# Mutations in an antibody Fv against a helix-turn-helix protein

The target was a helix-turn-helix protein from Bacillota, possibly a single domain of it: MNRIDVIRLKKGLSYGFIAKEAGLTPAYICYLAKGKRTNPSLEAMQKISSALGERVERVFKLNEEREVS

The starting Fv (heavy-chain residues prefixed H:, light-chain L:, each chain numbered sequentially): VH: EVQLVQSGAEVKKPGASVKVSCKASGYTFTDHFMHWVRQAPGQGLEWIGYIDPDDGEATYARKFQGRVTMTADTSTSTVYMELSSLRSEDTAVYYCARELETPPFYLAYWGQGTLVTVSS VL: DVQVTQSPSSLSASVGDRVTITCRSSQSLSTIDGVNGLSWYLHKPGKAPQLLIYEASKRASGVPDRFSGSGSGTDFTLTISSLQPEDFATYYCQQTYDFPFTFGQGTKVEIK

A model of the two together, with the target as the first chain:
Amino acid sequence: MNRIDVIRLKKGLSYGFIAKEAGLTPAYICYLAKGKRTNPSLEAMQKISSALGERVERVFKLNEEREVS
Amino acid sequence: EVQLVQSGAEVKKPGASVKVSCKASGYTFTDHFMHWVRQAPGQGLEWIGYIDPDDGEATYARKFQGRVTMTADTSTSTVYMELSSLRSEDTAVYYCARELETPPFYLAYWGQGTLVTVSS
Amino acid sequence: DVQVTQSPSSLSASVGDRVTITCRSSQSLSTIDGVNGLSWYLHKPGKAPQLLIYEASKRASGVPDRFSGSGSGTDFTLTISSLQPEDFATYYCQQTYDFPFTFGQGTKVEIK
């Protein structure tokens, strides 16, 4: 489960903005954000995270990252 | 086995609305987007949009924005497409289609089609 | 909107012929991952469309290996290596790079 929708909605970012910044399409960002079956490359994850202004590990669950209590 | 079964043919007058149903079976209904594509007589295929049945969010081609509404009923595993303010140019066969499991956005499973005829 | 344009609009060929159909996009369909958002469909009157090729070059399940897709960026080709009688149909490319997911105008393949 990734945090693309959580982060982008908090920052007021559209799928179109993220896609433009990441060199991807709005359709790709949308499908990935909604947790539909996809397996992005590390490069894609880095570009998306950079577009969101966040670290990769905060955006993507690379090792089942636990939320801080 | 994935199956998509659509409602029957419709005849409508200009200015009316039509609502076409697409009942899905053979997979987890909320796991995949449902797309709608139409073909008018003598014309090519035209993408209308899709709905995510999990949260009801839909995306429409700009041409249809404001006239089309897609909804999903998870209790019946059925997607609906409603097109309002019908014109003769909307006469077409309307298809629902489910995408591949991996990768997304490639329409591998199709309903049988629903003919909608708009005439005065 | 991203436009895709097919050529030719129609063609006639004999059983056993090699057939090529082209699809050109108004902009590159290549993602950062090197994946091209282009697909090919076969459509016969009275039947639902059938997916042939996805991601420009990958054959869908159950599609005979005489069908192949190639190309990248803006220029794409569907090839039928040896045309069969059941291949009489209209063929469409579709881009799935960006919304709306536009189709080409279609190529009608008629068998002599």

All structures and outcomes reported here are predictions from a structural model, plausible but not verified by measurement.

## 1. H:Phe33, H:Glu101 and L:Asp98

The first candidate changed H:phenylalanine 33 to tyrosine, H:glutamate 101 to lysine and L:aspartate 98 to asparagine. On the target, H:Phe33 had rested against Lys34, H:Glu101 had formed a salt bridge with Arg37, and L:Asp98 had grazed Pro26. Once these mutations were introduced, the Fv became a weaker predicted binder and could not be placed reliably. Putting a positive charge near target Arg37 may have contributed.

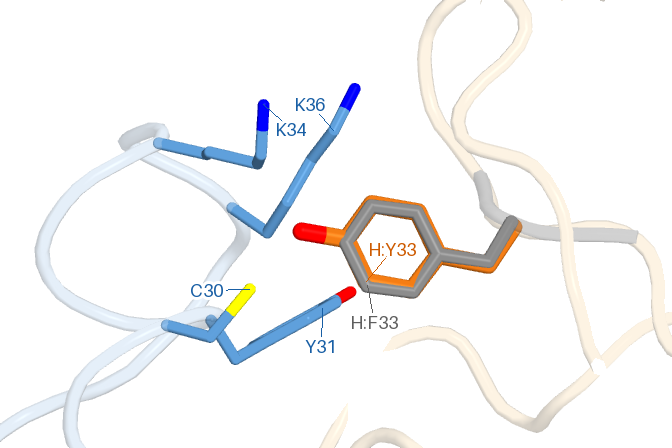
H:Phe33 (gray) to tyrosine (orange), overlaid on the parent's pose, with target Cys30, Tyr31, Lys34 and Lys36 in blue. Each close-up shows one of several predicted models, with close polar atoms joined by dashes; the text counts only contacts that most of the models share.

## 2. H:Asp52, L:Ile32 and L:Asp33

The mutations were H:aspartate 52 to tryptophan, L:isoleucine 32 to methionine and L:aspartate 33 to tryptophan. On the target, H:Asp52 had paired with Lys34, L:Ile32 had packed against Leu24, Glu43, Ala44 and Lys47, and L:Asp33 had hydrogen-bonded to Tyr28 and Ser41. The variant showed reduced predicted binding and no dependable pose. Bulky indole rings probably could not replace the polar bonds of small carboxylates.

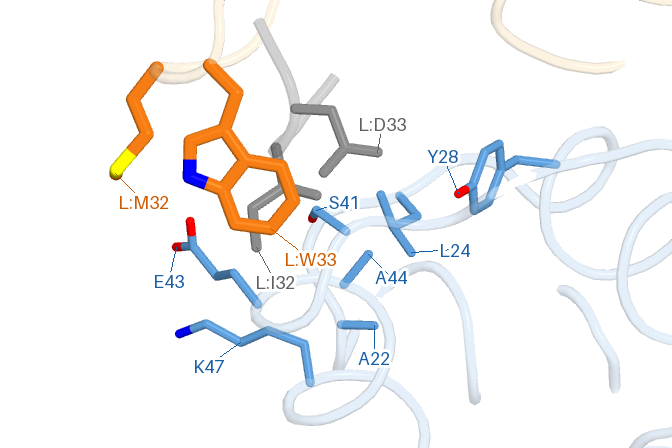
L:Asp33 to tryptophan and L:Ile32 to methionine, overlaid on the parent's pose near target Leu24, Tyr28 and Ser41.

## 3. H:Pro104 and L:Tyr97

This candidate changed H:proline 104 to arginine and L:tyrosine 97 to phenylalanine, which had contacted target Tyr31 and Thr25, respectively. Relative to the parent, its predicted affinity was lowered. Its contacts were uncertain, but losing proline's rigid ring may have loosened CDR-H3.

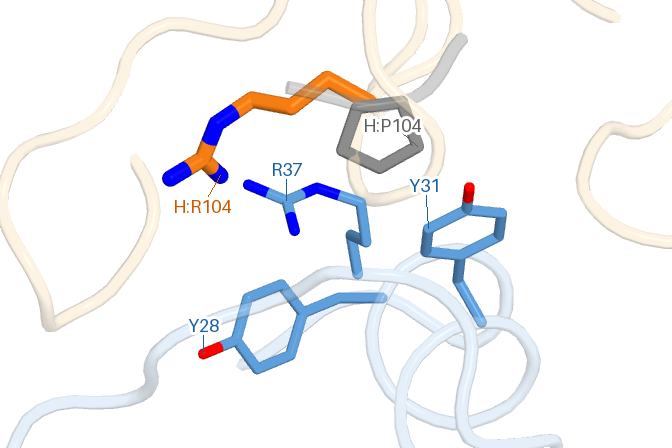
H:Pro104 to arginine, overlaid on the parent's pose near target Tyr28, Tyr31 and Arg37.

## 4. H:Asp52 and L:Asp98

H:aspartate 52 to tryptophan was paired with L:aspartate 98 to methionine. The former acid had made a salt bridge with target Lys34, and the latter had only brushed target Pro26. With both replaced, the Fv became a weaker binder in the model, with no clear placement. Loss of the salt bridge was a plausible cause.

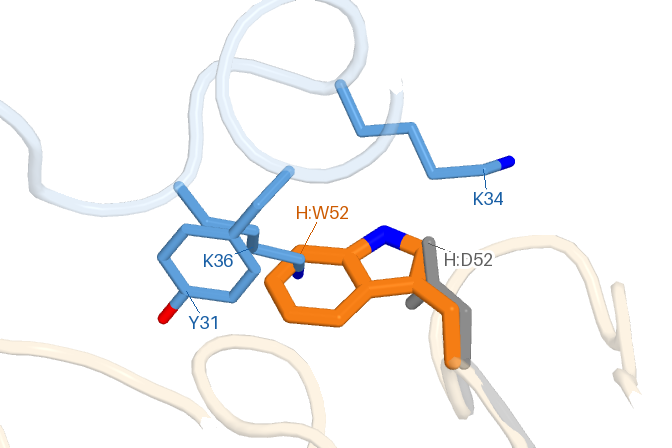
H:Asp52 to tryptophan, overlaid on the parent's pose near target Tyr31, Lys34 and Lys36.

## 5. H:Glu57, H:Phe105 and L:Tyr97

The starting Fv, still the parent, received H:glutamate 57 to serine, H:phenylalanine 105 to methionine and L:tyrosine 97 to phenylalanine. H:Glu57 had formed a salt bridge with target Lys34, while the two rings had lain against target Ala27 and Thr25, respectively. The variant showed greatly improved predicted binding and became the parent.

In a shifted pose, H:Ser57 hydrogen-bonded to target Lys34, H:Met105 packed against target Tyr31, and L:Phe97 added a backbone hydrogen bond to its contact with target Thr25. H:Pro104 also reached target Lys36, and L:Thr31 and L:Ile32 reached target Tyr28. Flexible methionine may have let the Fv settle more closely, although no mutation was tested alone.

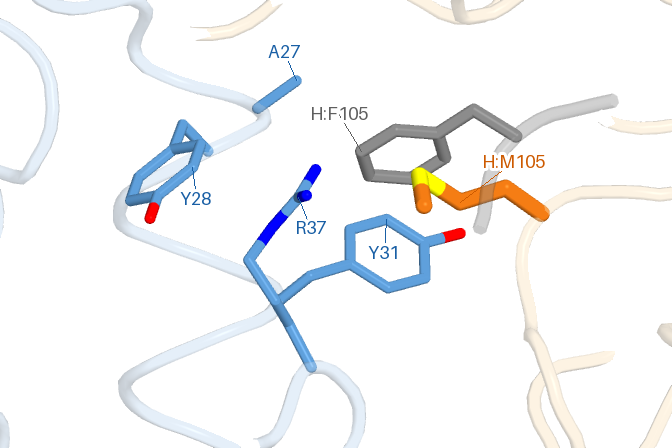
H:Phe105 to methionine, with target Ala27, Tyr28, Tyr31 and Arg37.

## 6. H:His32, H:Met105 and L:Phe99

This candidate combined H:histidine 32 to tyrosine, H:methionine 105 to phenylalanine and L:phenylalanine 99 to tryptophan. On the target, H:His32 had grazed Lys36, H:Met105 had contacted Tyr31, and L:Phe99 had covered Pro26, Ala27, Cys30 and Tyr31. Relative to the parent, computed affinity was sharply lowered.

H:Tyr32 made no stable contact, H:Phe105 met target Ala27 and Tyr31, and L:Trp99 retained only target Ala27 and Cys30. The Fv moved, gaining a salt bridge from H:Asp52 to target Lys36 but losing the packing of H:Glu99 on target Tyr31 and of H:Pro104 on target Lys36. Restoring a rigid ring at H:105 may have displaced CDR-H3.

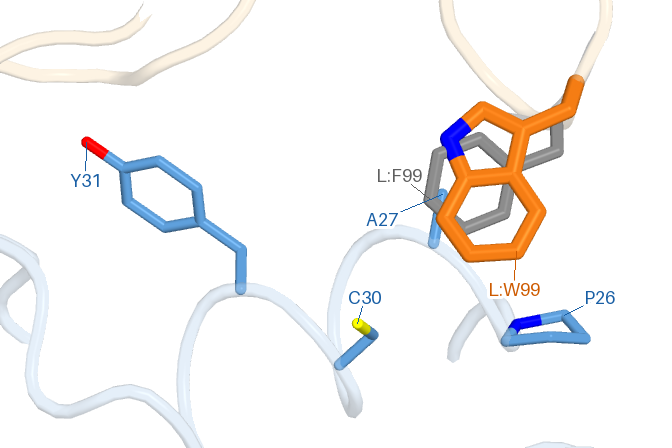
L:Phe99 to tryptophan, with target Pro26, Ala27, Cys30 and Tyr31.

## 7. L:Ile32 and L:Asp98

The mutations were L:isoleucine 32 to asparagine and L:aspartate 98 to tyrosine. L:Ile32 had sat among target Leu24, Tyr28, Glu43, Ala44 and Lys47. L:Asp98 had touched target Thr25 and hydrogen-bonded to the backbone of target Ala27. Once both were changed, the Fv became a much weaker predicted binder with no reliable pose. Polar asparagine probably suited the packing site poorly, and tyrosine may have broken the backbone bond.

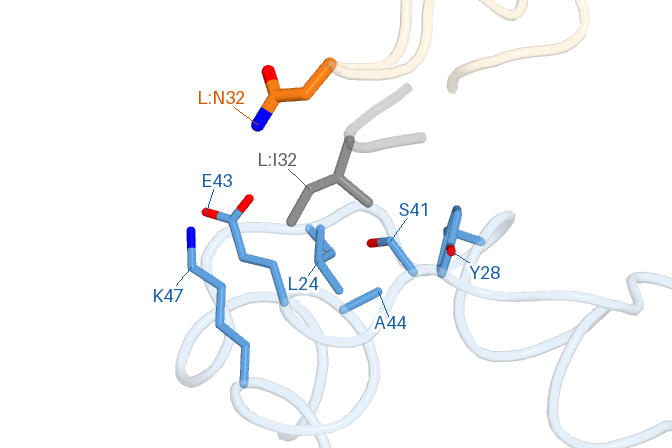
L:Ile32 to asparagine, overlaid on the parent's pose near target Leu24, Tyr28, Glu43 and Ala44.

## 8. H:His35, H:Met105 and L:Asp98

H:histidine 35 to alanine accompanied H:methionine 105 to phenylalanine and L:aspartate 98 to serine. Both heavy-chain residues had touched target Tyr31, the histidine only marginally, and L:Asp98 had engaged target Thr25 and Ala27. The variant showed strongly reduced binding in the model, and its placement was uncertain. Serine may have been too short to reach the target backbone, and phenylalanine too rigid beside target Tyr31.

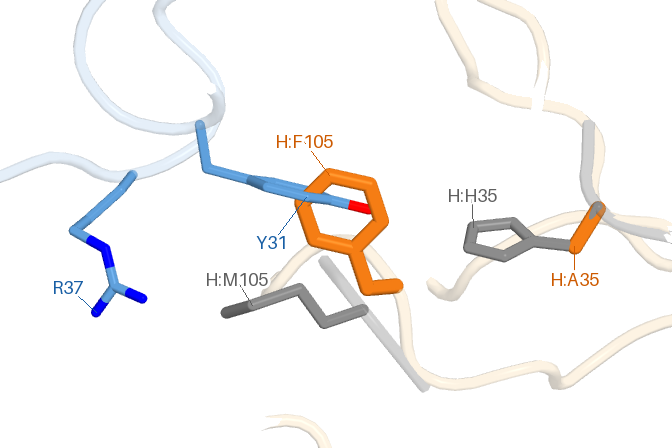
H:Met105 to phenylalanine and H:His35 to alanine, overlaid on the parent's pose near target Tyr31 and Arg37.

## 9. L:Asp33 and L:Asp98

This candidate changed L:aspartate 33 to glutamine and L:aspartate 98 to tyrosine. L:Asp33 had hydrogen-bonded to target Tyr28 and to both the side chain and backbone of target Ser41, and L:Asp98 to the backbone of target Ala27. Predicted affinity fell far below the parent's. No trustworthy pose emerged, but these bonds probably depended on short, precisely placed acceptors.

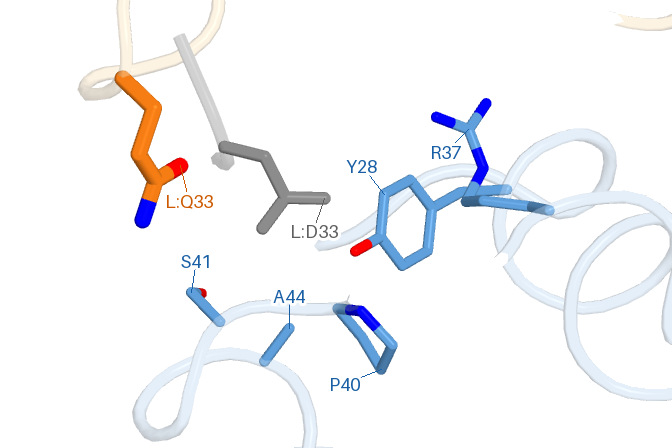
L:Asp33 to glutamine, overlaid on the parent's pose near target Tyr28, Pro40 and Ser41.

## 10. H:Pro104, H:Met105 and L:Phe101

The mutations were H:proline 104 to arginine, H:methionine 105 to threonine and L:phenylalanine 101 to tyrosine. All three old residues had packed around target Tyr31, with H:Pro104 also touching target Lys36 and L:Phe101 target Ala27. With these changes, the Fv became a far weaker predicted binder, and its contacts were unresolved. More polar side chains likely disrupted the nonpolar enclosure of that tyrosine.

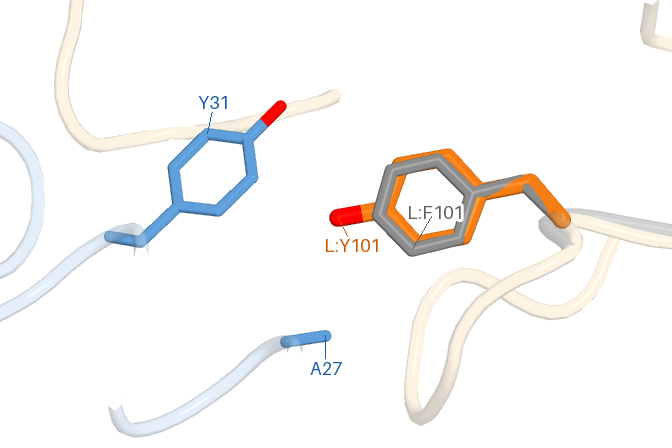
L:Phe101 to tyrosine, overlaid on the parent's pose near target Ala27 and Tyr31.

## 11. H:Pro104 and L:Asp98

H:proline 104 to leucine was combined with L:aspartate 98 to phenylalanine. The proline had rested on target Tyr31 and Lys36, and the aspartate had engaged target Thr25 and Ala27. The variant showed greatly reduced predicted binding, without a settled pose. Leucine lacks proline's backbone constraint and a phenyl ring cannot replace aspartate's hydrogen bond, so either could have been responsible.

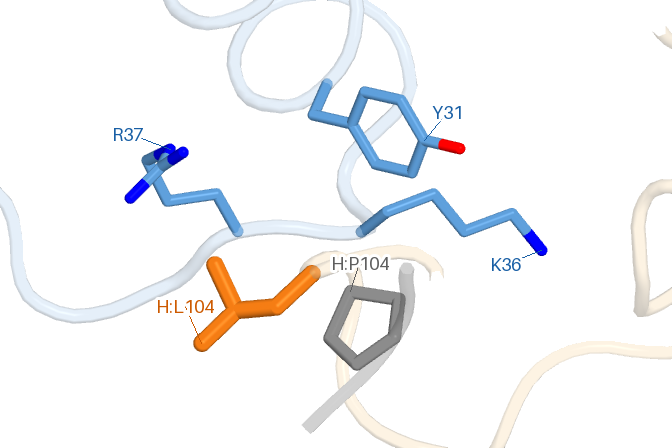
H:Pro104 to leucine, overlaid on the parent's pose near target Tyr31, Lys36 and Arg37.

## 12. H:Asp55 and L:Phe99

This candidate changed H:aspartate 55 to serine and L:phenylalanine 99 to valine. H:Asp55 had formed a salt bridge with target Lys34, and L:Phe99 had spanned target Pro26, Ala27, Cys30 and Tyr31. Relative to the parent, modelled affinity was much lower, and the Fv could not be positioned with confidence. Serine removed a complementary charge, and valine was probably too small to cover the helix face.

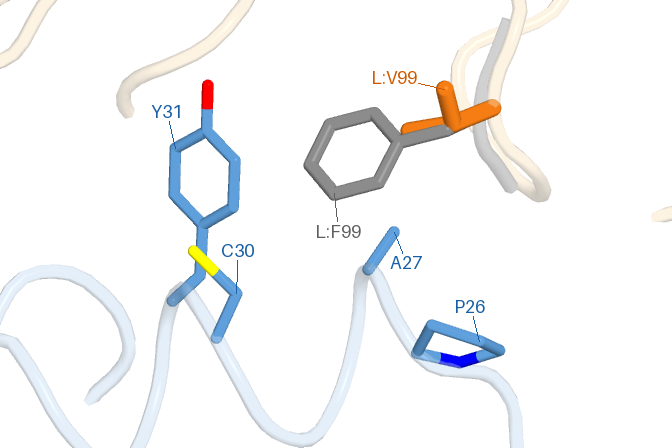
L:Phe99 to valine, overlaid on the parent's pose near target Pro26, Ala27, Cys30 and Tyr31.

## 13. H:His35 and L:Asp98

The mutations were H:histidine 35 to alanine and L:aspartate 98 to tyrosine. H:His35 had brushed target Tyr31, while L:Asp98 had touched target Thr25 and bonded to the backbone of target Ala27. Once both were introduced, the Fv became a much weaker predicted binder of uncertain pose. Loss of the backbone bond was again a likely factor, although alanine may also have left a cavity.

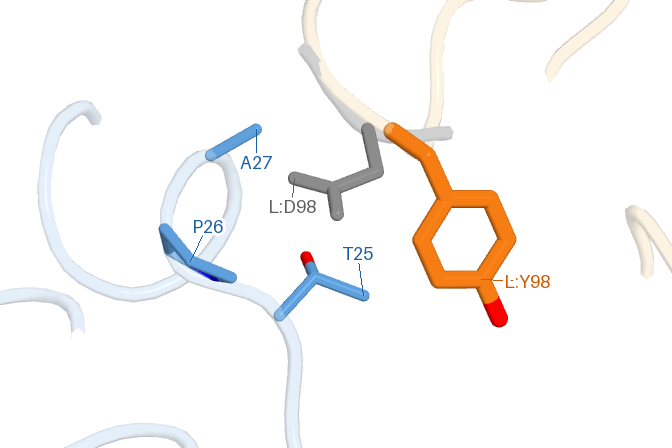
L:Asp98 to tyrosine, overlaid on the parent's pose near target Thr25, Pro26 and Ala27.

## 14. H:Asp55, H:Met105 and L:Phe101

H:aspartate 55 to lysine accompanied H:methionine 105 to isoleucine and L:phenylalanine 101 to arginine. On the target, H:Asp55 had paired with Lys34, H:Met105 had touched Tyr31, and L:Phe101 had touched Ala27 and Tyr31. The variant showed sharply reduced computed binding and no dependable placement. The new lysine probably repelled target Lys34, while arginine brought charge into a nonpolar contact.

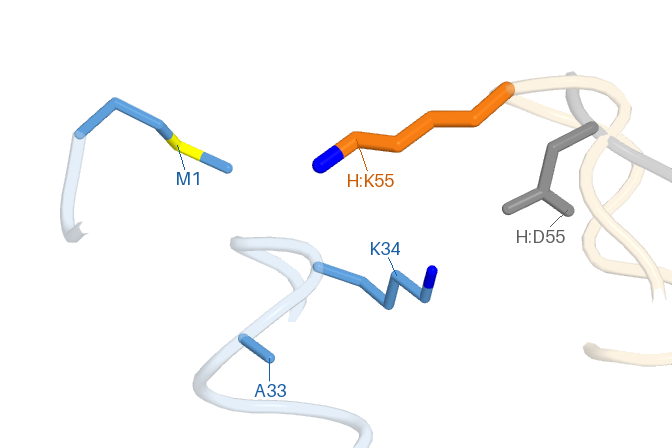
H:Asp55 to lysine, with target Met1, Ala33 and Lys34.

## 15. H:Thr102 and L:Phe99

This candidate changed H:threonine 102 to proline and L:phenylalanine 99 to tryptophan. H:Thr102 had made no stable target contact, whereas L:Phe99 had covered target Pro26, Ala27, Cys30 and Tyr31. Relative to the parent, predicted affinity was raised, and both mutations were carried forward.

H:Pro102 also lacked a stable contact, and L:Trp99 packed against target Pro26, Ala27 and Cys30. Elsewhere, H:Tyr50 reached target Tyr31, and H:Glu101 gained packing and a salt bridge with target Lys36. Proline may have stiffened CDR-H3 and oriented the neighbouring glutamate. The same tryptophan had appeared in candidate 6, so its own contribution remained unclear.

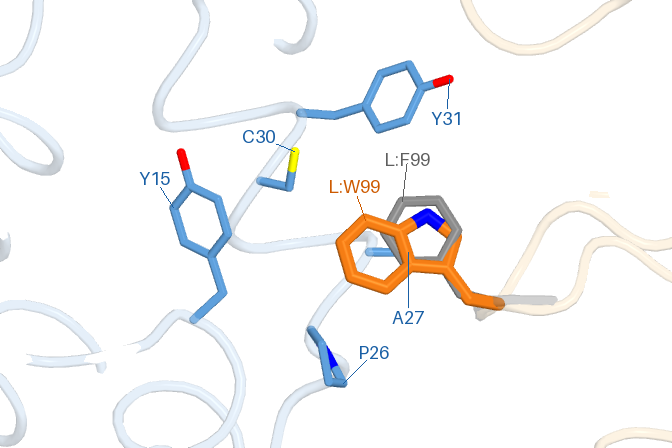
L:Phe99 to tryptophan, with target Tyr15, Pro26, Ala27, Cys30 and Tyr31.

## 16. H:Glu99 and L:Gly37

The new parent received H:glutamate 99 to aspartate and L:glycine 37 to glutamine. H:Glu99 had both packed against and hydrogen-bonded to target Tyr31, and L:Gly37 had made no persistent contact. With these mutations, the Fv became a far weaker binder in the model.

H:Asp99 kept the hydrogen bond but not the packing, and L:Gln37 met target Thr25. The pose changed, and H:Tyr50 and H:Glu101 lost their packing on target Tyr31 and Lys36, respectively. The shorter acid or the added bulk may have unseated the Fv, and new contacts with target Ala27 and Cys30 apparently did not compensate.

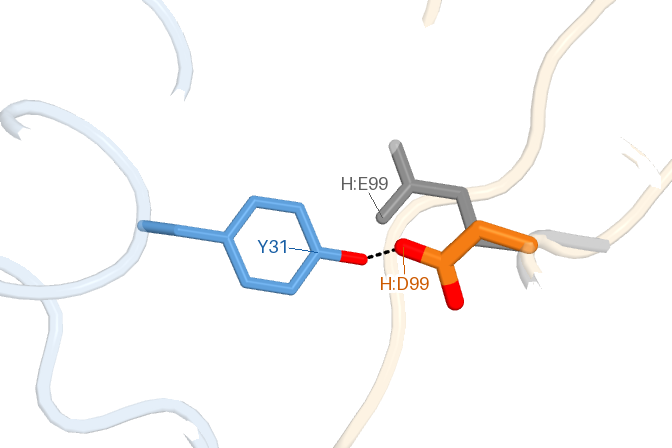
H:Glu99 to aspartate beside target Tyr31, with the parent overlaid on the new pose.

## 17. H:His32, H:Met105 and L:Phe101

The mutations were H:histidine 32 to phenylalanine, H:methionine 105 to threonine and L:phenylalanine 101 to tyrosine. On the target, H:His32 had grazed Lys36, H:Met105 had lain against Tyr31 and Arg37, and L:Phe101 against Ala27 and Tyr31. The variant showed greatly reduced predicted binding.

The new residues made only glancing contacts, H:Phe32 with target Tyr31 and the other two with target Ala27. The Fv shifted, the backbone hydrogen bond to target Lys36 passed from H:Asp31 to H:Thr30, and H:Tyr50 and H:Glu101 again lost their packing. Thinner packing around target Tyr31 was the likely cause.

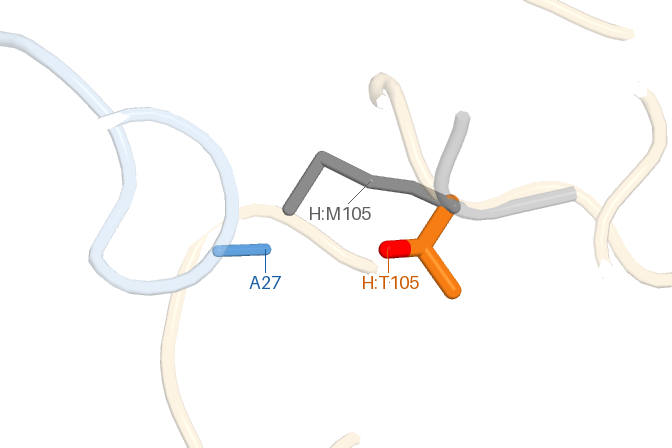
H:Met105 to threonine beside target Ala27, with the parent overlaid on the new pose.

## Final design and interface requirements

Candidate 15 was the best overall, with a confidently modelled interface and far better predicted binding than the starting Fv. It carried H:Ser57, H:Pro102, H:Met105, L:Phe97 and L:Trp99.

Its sequence was: VH: EVQLVQSGAEVKKPGASVKVSCKASGYTFTDHFMHWVRQAPGQGLEWIGYIDPDDGSATYARKFQGRVTMTADTSTSTVYMELSSLRSEDTAVYYCARELEPPPMYLAYWGQGTLVTVSS VL: DVQVTQSPSSLSASVGDRVTITCRSSQSLSTIDGVNGLSWYLHKPGKAPQLLIYEASKRASGVPDRFSGSGSGTDFTLTISSLQPEDFATYYCQQTFDWPFTFGQGTKVEIK

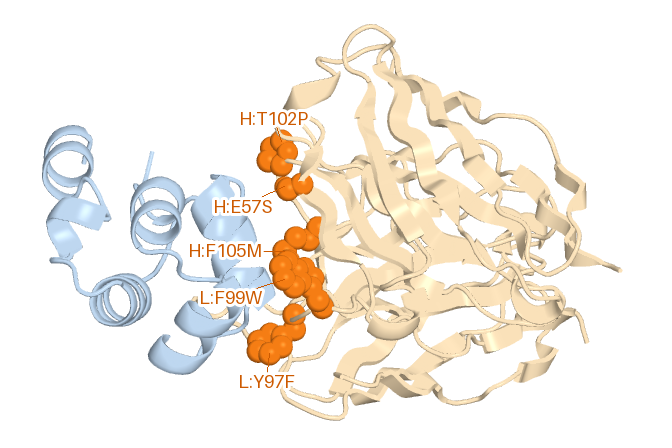
The final complex, with the target pale blue, the binder pale orange and side chains that differ from the start as orange spheres.

Because mutations always came in groups, preferences at single positions were inferred. The predictions favored enclosing target Tyr31 with the aromatic H:Phe33, H:Tyr50 and L:Phe101, the rigid H:Pro104 and the flexible H:Met105, plus H:Glu99, long enough to both pack and hydrogen-bond. They favored acids facing the target's lysines: H:Asp52 and H:Asp55, assisted by H:Ser57, at Lys34, and H:Glu101 at Lys36.

In the light chain, they favored a large aromatic at L:99 over target Pro26, Ala27 and Cys30, a ring at L:97 against target Thr25, and nonpolar L:Ile32 against target Leu24 and Tyr28. Short acidic acceptors were preferred at L:33, for target Tyr28 and Ser41, and at L:98, for the backbone of target Ala27.

The predictions disfavored positive charges near target Lys34, Lys36 and Arg37, polar replacements around target Tyr31, a ring or branched side chain at H:105, and every tested combination that replaced L:Asp98 or H:Pro104.